User: The target is an EsaB/YukD family protein from uncultured Blautia sp.

Target sequence: MRPFIIVSVQDEVGKFSYDMEIPTDIPVTQVTVNIAEVLNYYHKKEVMPMIGCRLWNKRTGKIISPDSTFAKEGIWQGDIIQIKR

Starting minibinder: VSAAALDSPAERARVLAILEELAREQGLELAPSAPARILDPITVRRQDEDGEKVSRFFMVPLADGERYLLVIDEDGRSELVRAN

In silico complex, binder last:
């Protein structure tokens, strides 16, 4: 069974929030691109660029390293993840 | 429907069949790596006025390097659209 967690993905200023189930064993760089694709689909326009964005964990106050995975970064079920430009 | 459901060979085959049919309908040629992409879904849960909606998203590469998004809703609707 592939590990995944549910997180709340939000823009920097709080205009939107989406609950997403995300595999914890793929590179954060890929997760970030996949998140952007989903968000831009729902909004019918580019609300998140594919590059230049970082993911920020509200609980820890830290940027989630692009060179890592959610599992290695210790992201918890229910964490709030904000998109930082 | 959870990401765990995609560990089932039957569910993987079903998702792949949907992807292949939609690609054929649109005249699109999938990249050789596209079947592996169904292992990396993002599942989105959102509330609207009719209740909770659940959709699964797969990023799908084409042979020419274009990226498409396969979207499968819990009510059985599916689409394959060019990603931005």
């Amino acid at each position: 069974m592939r590990p995944f967690i549910i997180v709340s993905v939000q823009d920097e200023v709080g205009k939107f929030s989406y609950d997403m189930e995300i595999p914890t064993d793929i590179p954060v760089t890929q997760v970030t691109v996949n998140i952007a694709e989903v968000l831009n689909y729902y909004h019918k326009k580019e609300v998140m660029p594919m590059i230049g964005c970082r993911l920020w964990n509200k609980r820890t106050g830290k940027i989630i390293s692009p060179d890592s995975t959610f599992a290695k970064e210790g992201i918890w079920q229910g964490d709030i993840i904000q998109i930082k430009r | 429907v959870s990401a765990a459901a995609l560990d089932s060979p039957a569910e993987r085959a079903r998702v792949l069949a949907i992807l292949e049919e939609l690609a054929r309908e649109q005249g699109l040629e999938l990249a050789p790596s596209a079947p592996a992409r169904i292992l990396d879904p993002i599942t989105v849960r959102r509330q609207d006025e009719d209740g909770e909606k659940v959709s699964r998203f797969f990023m799908v590469p084409l042979a020419d390097g274009e990226r498409y998004l396969l979207v499968i809703d819990e009510d059985g609707r599916s689409e394959l659209v060019r990603a931005n």

Model: Nothing here has been measured, so every structure and every effect on binding is a model's prediction.

User: What does the binder swap M59P do to predicted affinity for the target?

Model: It raises it. M59, on the binder's second strand, lies against target E37, whereas proline meets target N34. Binder R67 and N84 gain hydrogen bonds to target N34 and N40, while binder V44 loses touch with target Y18. A compact ring that restricts the backbone may help this strand sit beside the target's helix. This candidate becomes the parent, the design that further swaps build on.

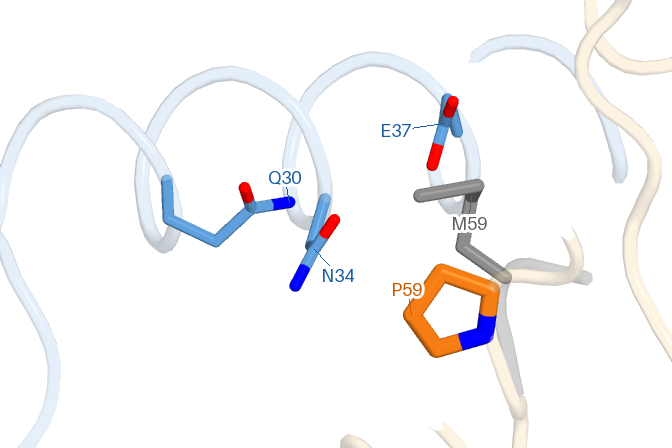
M59P near target Q30, N34 and E37, with the old side chain in gray, the new one in orange and target residues in blue. In every panel, a dashed line is a polar contact in that particular model; the description keeps to bonds found in a majority of the models.

User: What is the net effect on binding when the parent takes L22R?

Model: A predicted net loss, so the parent stays. Position 22 is in the binder's first helix, and neither residue makes steady contact with the target. The interface offers no explanation, though a charge in place of leucine could unsettle the binder's own fold.

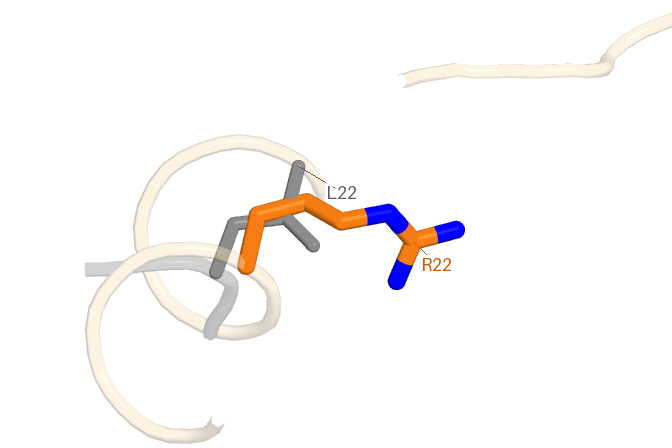
L22R, with no target residue close enough to be drawn.

User: How would binding shift if the binder took on I38L/L39G/P41A/F57H?

Model: It is predicted to strengthen, and this candidate is the new parent. On the second strand, H57 keeps phenylalanine's contacts with target V38, Y41 and Y42 and adds a hydrogen bond to Y42, as a ring with polar nitrogens can. In the binder's second helix, position 38 still has no steady partner, and G39 keeps the backbone hydrogen bond to target R2. Loop residue A41 only grazes target E21 and P23, as proline did, and binder N84 loses its bond to target N40. Histidine is a plausible contributor, but the swaps come together, so none can take the credit.

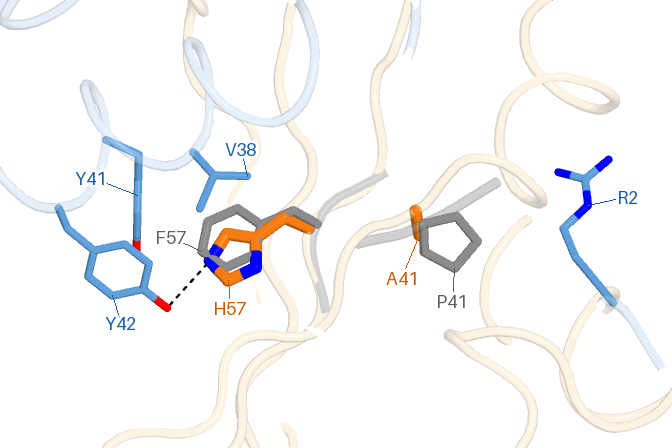
F57H and P41A, shown with target R2, V38, Y41 and Y42.

User: Does I42V compromise binding relative to the parent?

Model: Yes, severely in the prediction, and it is dropped. I42, on the binder's first strand, nestles among target M20, N34, I35 and V38, a mostly hydrophobic patch where strand meets helix. Valine keeps M20 and V38 and picks up I22, but loses N34 and I35. Binder V44 gains contact with target V38, and binder S55 bonds to target Y42. Still, being one carbon shorter seems to leave the patch underfilled.

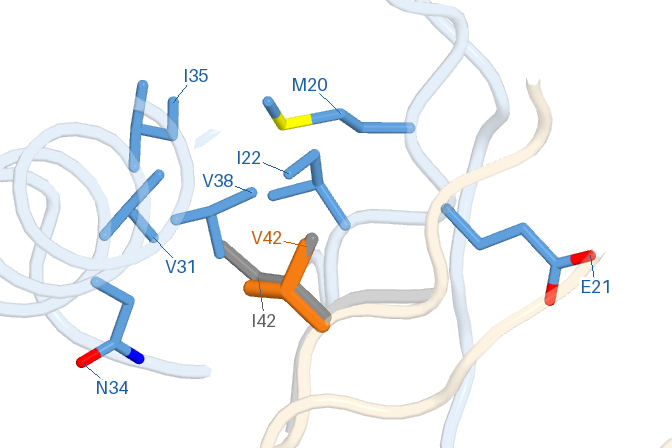
I42V among target M20, E21, I22, V31, N34, I35 and V38.

User: What does P59M do to affinity?

Model: It sharply reduces the predicted affinity, so proline stays. Methionine touches target E37 as well as N34, while binder L69 loses E37. Binder D7 gains a hydrogen bond to the backbone of target M1, and binder V44 reaches target V38. These contacts hardly explain so large a drop, but proline now comes out ahead of methionine in two backgrounds, perhaps because of its shape and rigidity.

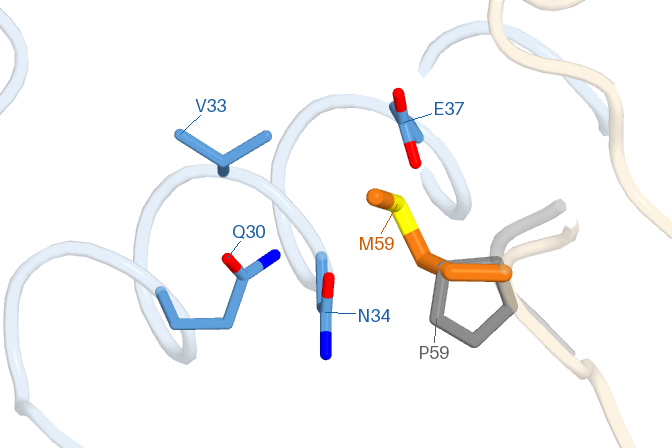
P59M beside target Q30, V33, N34 and E37.

User: And the net effect of P59N?

Model: A large net loss in predicted binding, and the parent holds. Asparagine trades proline's contact with target N34 for a hydrogen bond to E37. The binder's N-terminal loop gains contacts with target M1, R2 and E21, but binder I42 loses target I35 and binder V44 loses target Y42. A small polar side chain apparently cannot stand in for the ring, and the first strand may sit less snugly as a result.

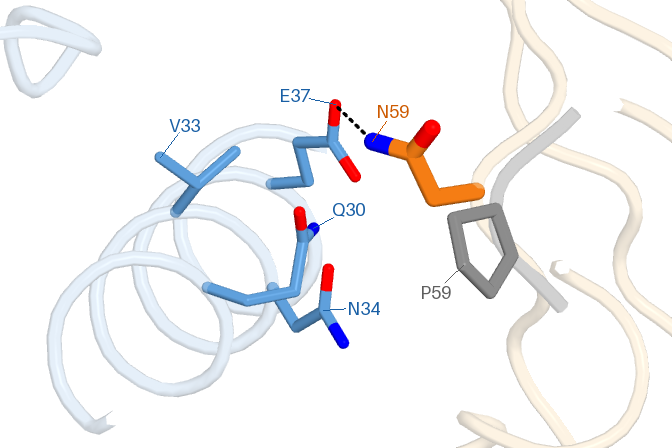
P59N beside target Q30, V33, N34 and E37.

User: How would binding shift with I42F?

Model: It is expected to weaken, so I42 remains. Phenylalanine keeps target N34 and I35 and reaches I22, P23 and V31, but gives up M20 and V38. Binder V44 and S55 gain the same contacts as with valine, while binder D40 loses target I26 and binder L69 loses target E37. The ring seems to need a different seat, so extra bulk does not mean a better fit.

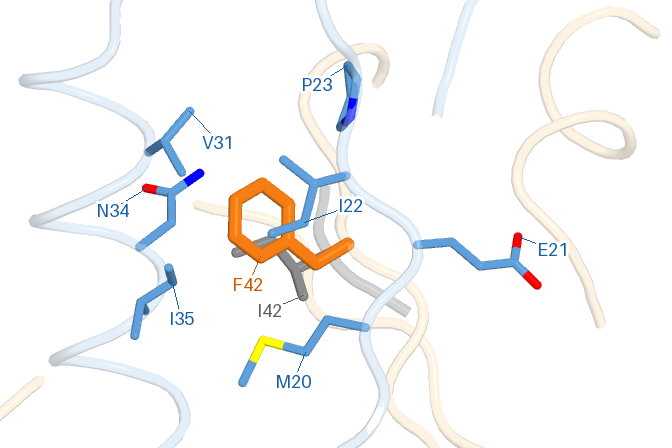
I42F among target M20, E21, I22, P23, V31, N34 and I35.

User: Does A4S/A41E/H57F/P59W compromise binding?

Model: Yes, the model has it binding less well, and the parent is kept. Loop residues S4 and E41 only brush the target, like the alanines before them. F57 retains the ring contacts but lacks the hydrogen bond to target Y42. W59 spreads across target N34, E37 and V38 and bonds to E37, as does the backbone of binder N84. Meanwhile binder D40, I42 and L69 lose target I26, I35 and E37, respectively. Tryptophan may crowd its neighbors, though no swap can be blamed alone.

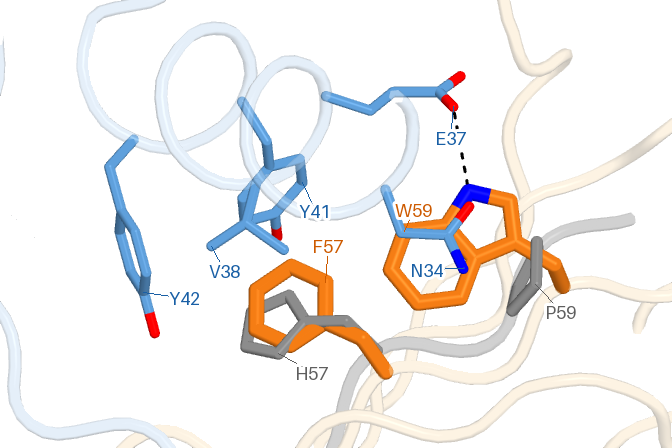
H57F and P59W with target N34, E37, V38, Y41 and Y42.

User: What does A10E do to affinity?

Model: It leaves the predicted affinity about where it is, and the swap is not carried forward. Position 10, in the binder's first helix, stays clear of the target with either residue, so the new charge has no partner there.

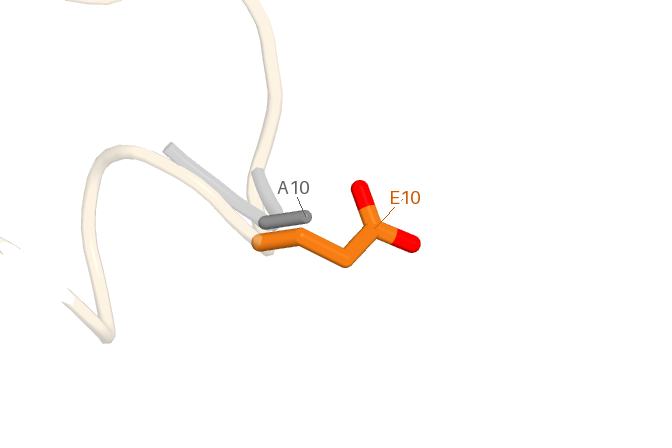
A10E, with no target residue near enough to show.

User: What is the net effect of I42S/R67H/E79Y/A83Y?

Model: A large predicted loss, and the parent stands. The model cannot place this candidate reliably, so only the old contacts can be described. The swaps replace the hydrophobic I42, the R67 that forms a salt bridge with target E37, the E79 that bonds to and rests against target Y41, and the A83 that touches E37. Small, polar serine looks ill suited to the hydrophobic patch, but its share of the loss is unknown.

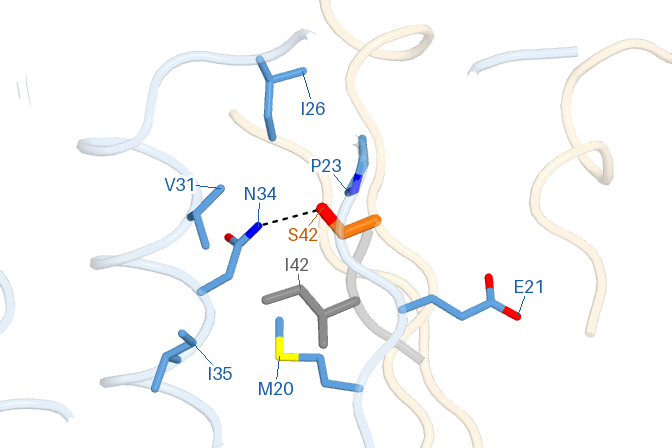
I42S with target M20, E21, P23, I26, V31, N34 and I35.

User: How would binding shift with I42L?

Model: The prediction is that it weakens, so isoleucine stays. Leucine keeps target N34 and I35 and adds I22, but lets go of M20 and V38. Binder D7 gains bonds to the backbone of target M1 and R2, and binder V44 meets target V38. Leucine is the same size as isoleucine but branches farther out, which suggests that shape matters here along with volume.

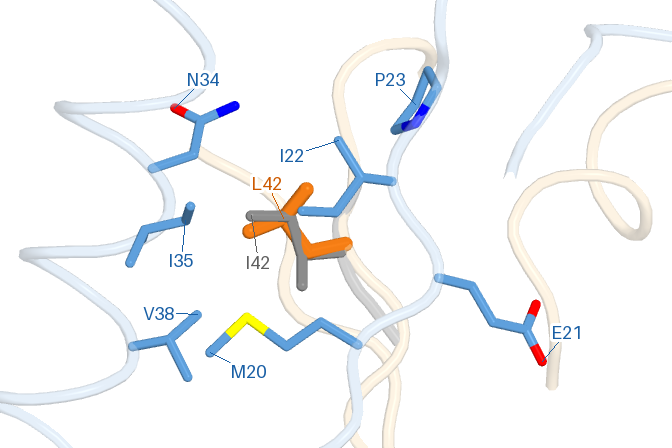
I42L among target M20, E21, I22, P23, N34, I35 and V38.

User: Does V1R/I42Q/R46L/L69R compromise binding?

Model: Yes, heavily according to the model, and it is set aside. The binder's first residue skims the target either way. Q42 retains only target N34. On the same strand, L46 touches target Y18 and Y42 but lacks arginine's hydrogen bond to Y42. On the third strand, R69 forms a salt bridge with target E37 but gives up leucine's contact with Y41. Binder T43, V44 and S55 gain contacts, and binder D40 loses target I26. New polar bonds may be poor payment for lost hydrophobic contact, though the swaps cannot be separated.

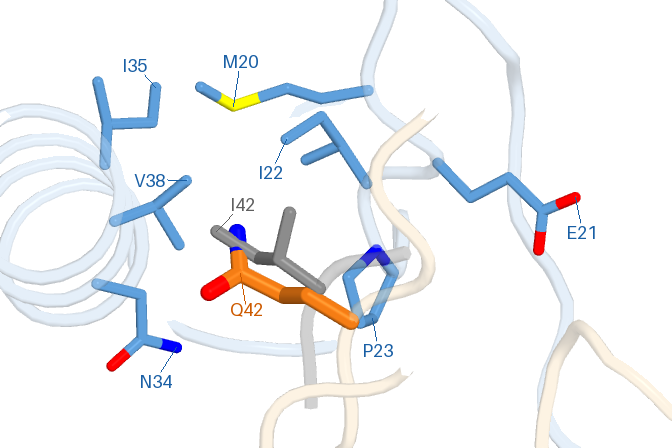
I42Q among target M20, E21, I22, P23, N34, I35 and V38.

User: What does D40I/R67Y/E79T/V81Y do to affinity?

Model: It greatly reduces the predicted affinity, so the parent is unchanged. No trustworthy binding arrangement emerges. In the parent, D40 pairs with target R2 and touches I26, R67 pairs with target E37, and E79 and V81 on the fourth strand meet target Y41. Removing both salt bridges while reshaping the surface facing Y41 is a plausible cause, with no single swap isolated.

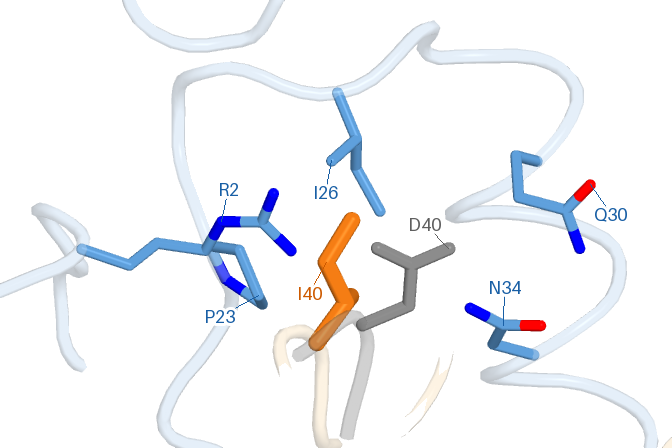
D40I laid onto the earlier design's pose, with target R2, P23, I26, Q30 and N34.

User: What is the net effect of V44L?

Model: A net loss in computed binding, so valine stays. V44, on the first strand, lies against target Y18 and Y42. Leucine keeps both and adds M20 and V38, and binder R45 gains contact with target D19. The added contacts do not explain the loss. Leucine may intrude on space that binder I42 uses, or suit a strand less well than valine does.

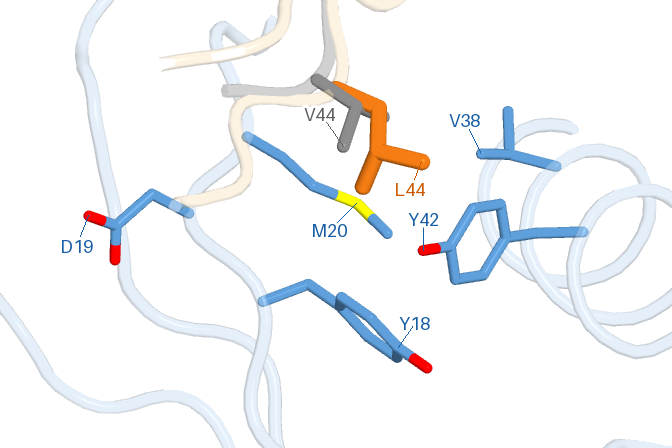
V44L with target Y18, D19, M20, V38 and Y42.

User: How would binding shift with A41I?

Model: It is not expected to shift much, and the parent keeps alanine. Either residue sits in the binder's loop just within reach of target E21 and P23. Binder A4 gains contact with target F4 and binder D7 bonds to the backbone of target R2, while binder T43 loses its close fit against target E21. The extra bulk seems to find little to grip.

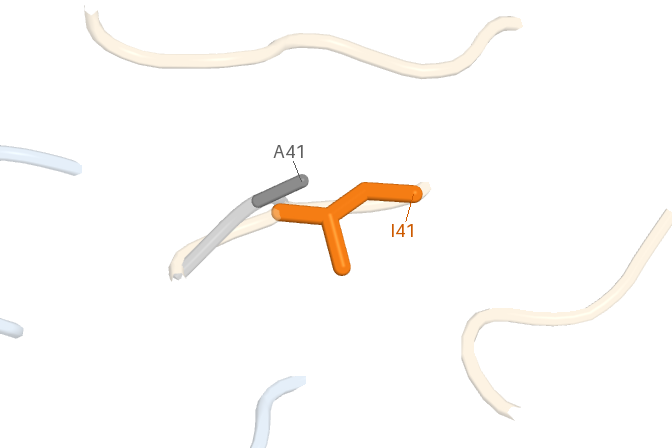
A41I, with no target residue close enough to be drawn.

User: Does A3D/A34D/D40F/T43L compromise binding?

Model: Yes, predicted binding falls, and the candidate is not kept. Binder positions 3 and 34 have no steady target contact before or after. F40 lies across target P23, I26, Q30 and N34 but forfeits aspartate's salt bridge with R2. L43 preserves threonine's backbone pairing and contact with target E21, and binder R45 gains target I6. The lost charge pair may matter, but this group cannot establish that.

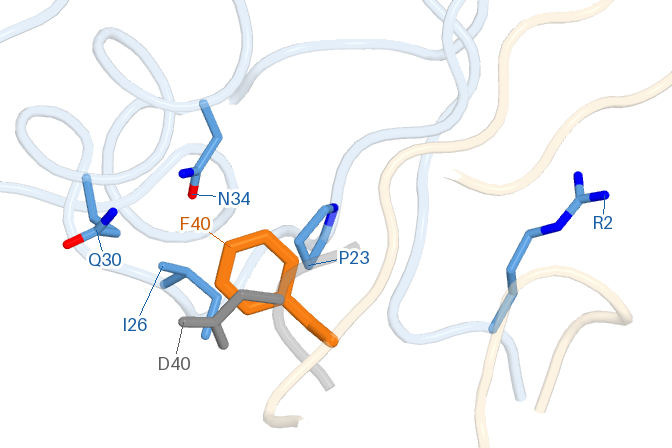
D40F with target R2, P23, I26, Q30 and N34.

User: Which design comes out best, and what does this target want from a binder?

Model: The best carries I38L/L39G/P41A/F57H/M59P. It is predicted to bind far better than the start, with a confidently modelled interface.

Final sequence: VSAAALDSPAERARVLAILEELAREQGLELAPSAPARLGDAITVRRQDEDGEKVSRHFPVPLADGERYLLVIDEDGRSELVRAN

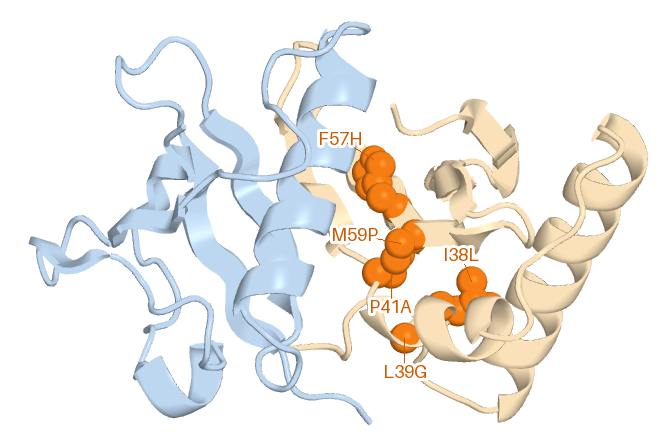
The whole final complex, with the target pale blue, the binder pale orange and side chains that differ from the start as orange spheres.

The predictions favor a binder strand that pairs with the target's strand, through backbone bonds from binder T43 and R45 to target E21 and D19. That strand needs closely fitted hydrophobic side chains: isoleucine at 42 for target M20, N34, I35 and V38, and valine at 44 for target Y18 and Y42. Against the target's helix, they favor proline at binder 59.

Other features are less certain, because they change only in groups or not at all. Binder H57 and R46 hydrogen-bond to target Y42, and binder L69, V71, E79 and V81 surround target Y41. Salt bridges join binder D40, R45 and R67 to target R2, E21 and E37, respectively.

The predictions argue against shrinking, enlarging or rebranching binder I42, lengthening V44, replacing P59, or stripping several charge pairs at once. Binder positions 10 and 41 tolerate the single swaps tried, while L22R shows that a change away from the interface can still carry a predicted cost. Throughout, the fit of a side chain appears to matter more than how many neighbors it touches.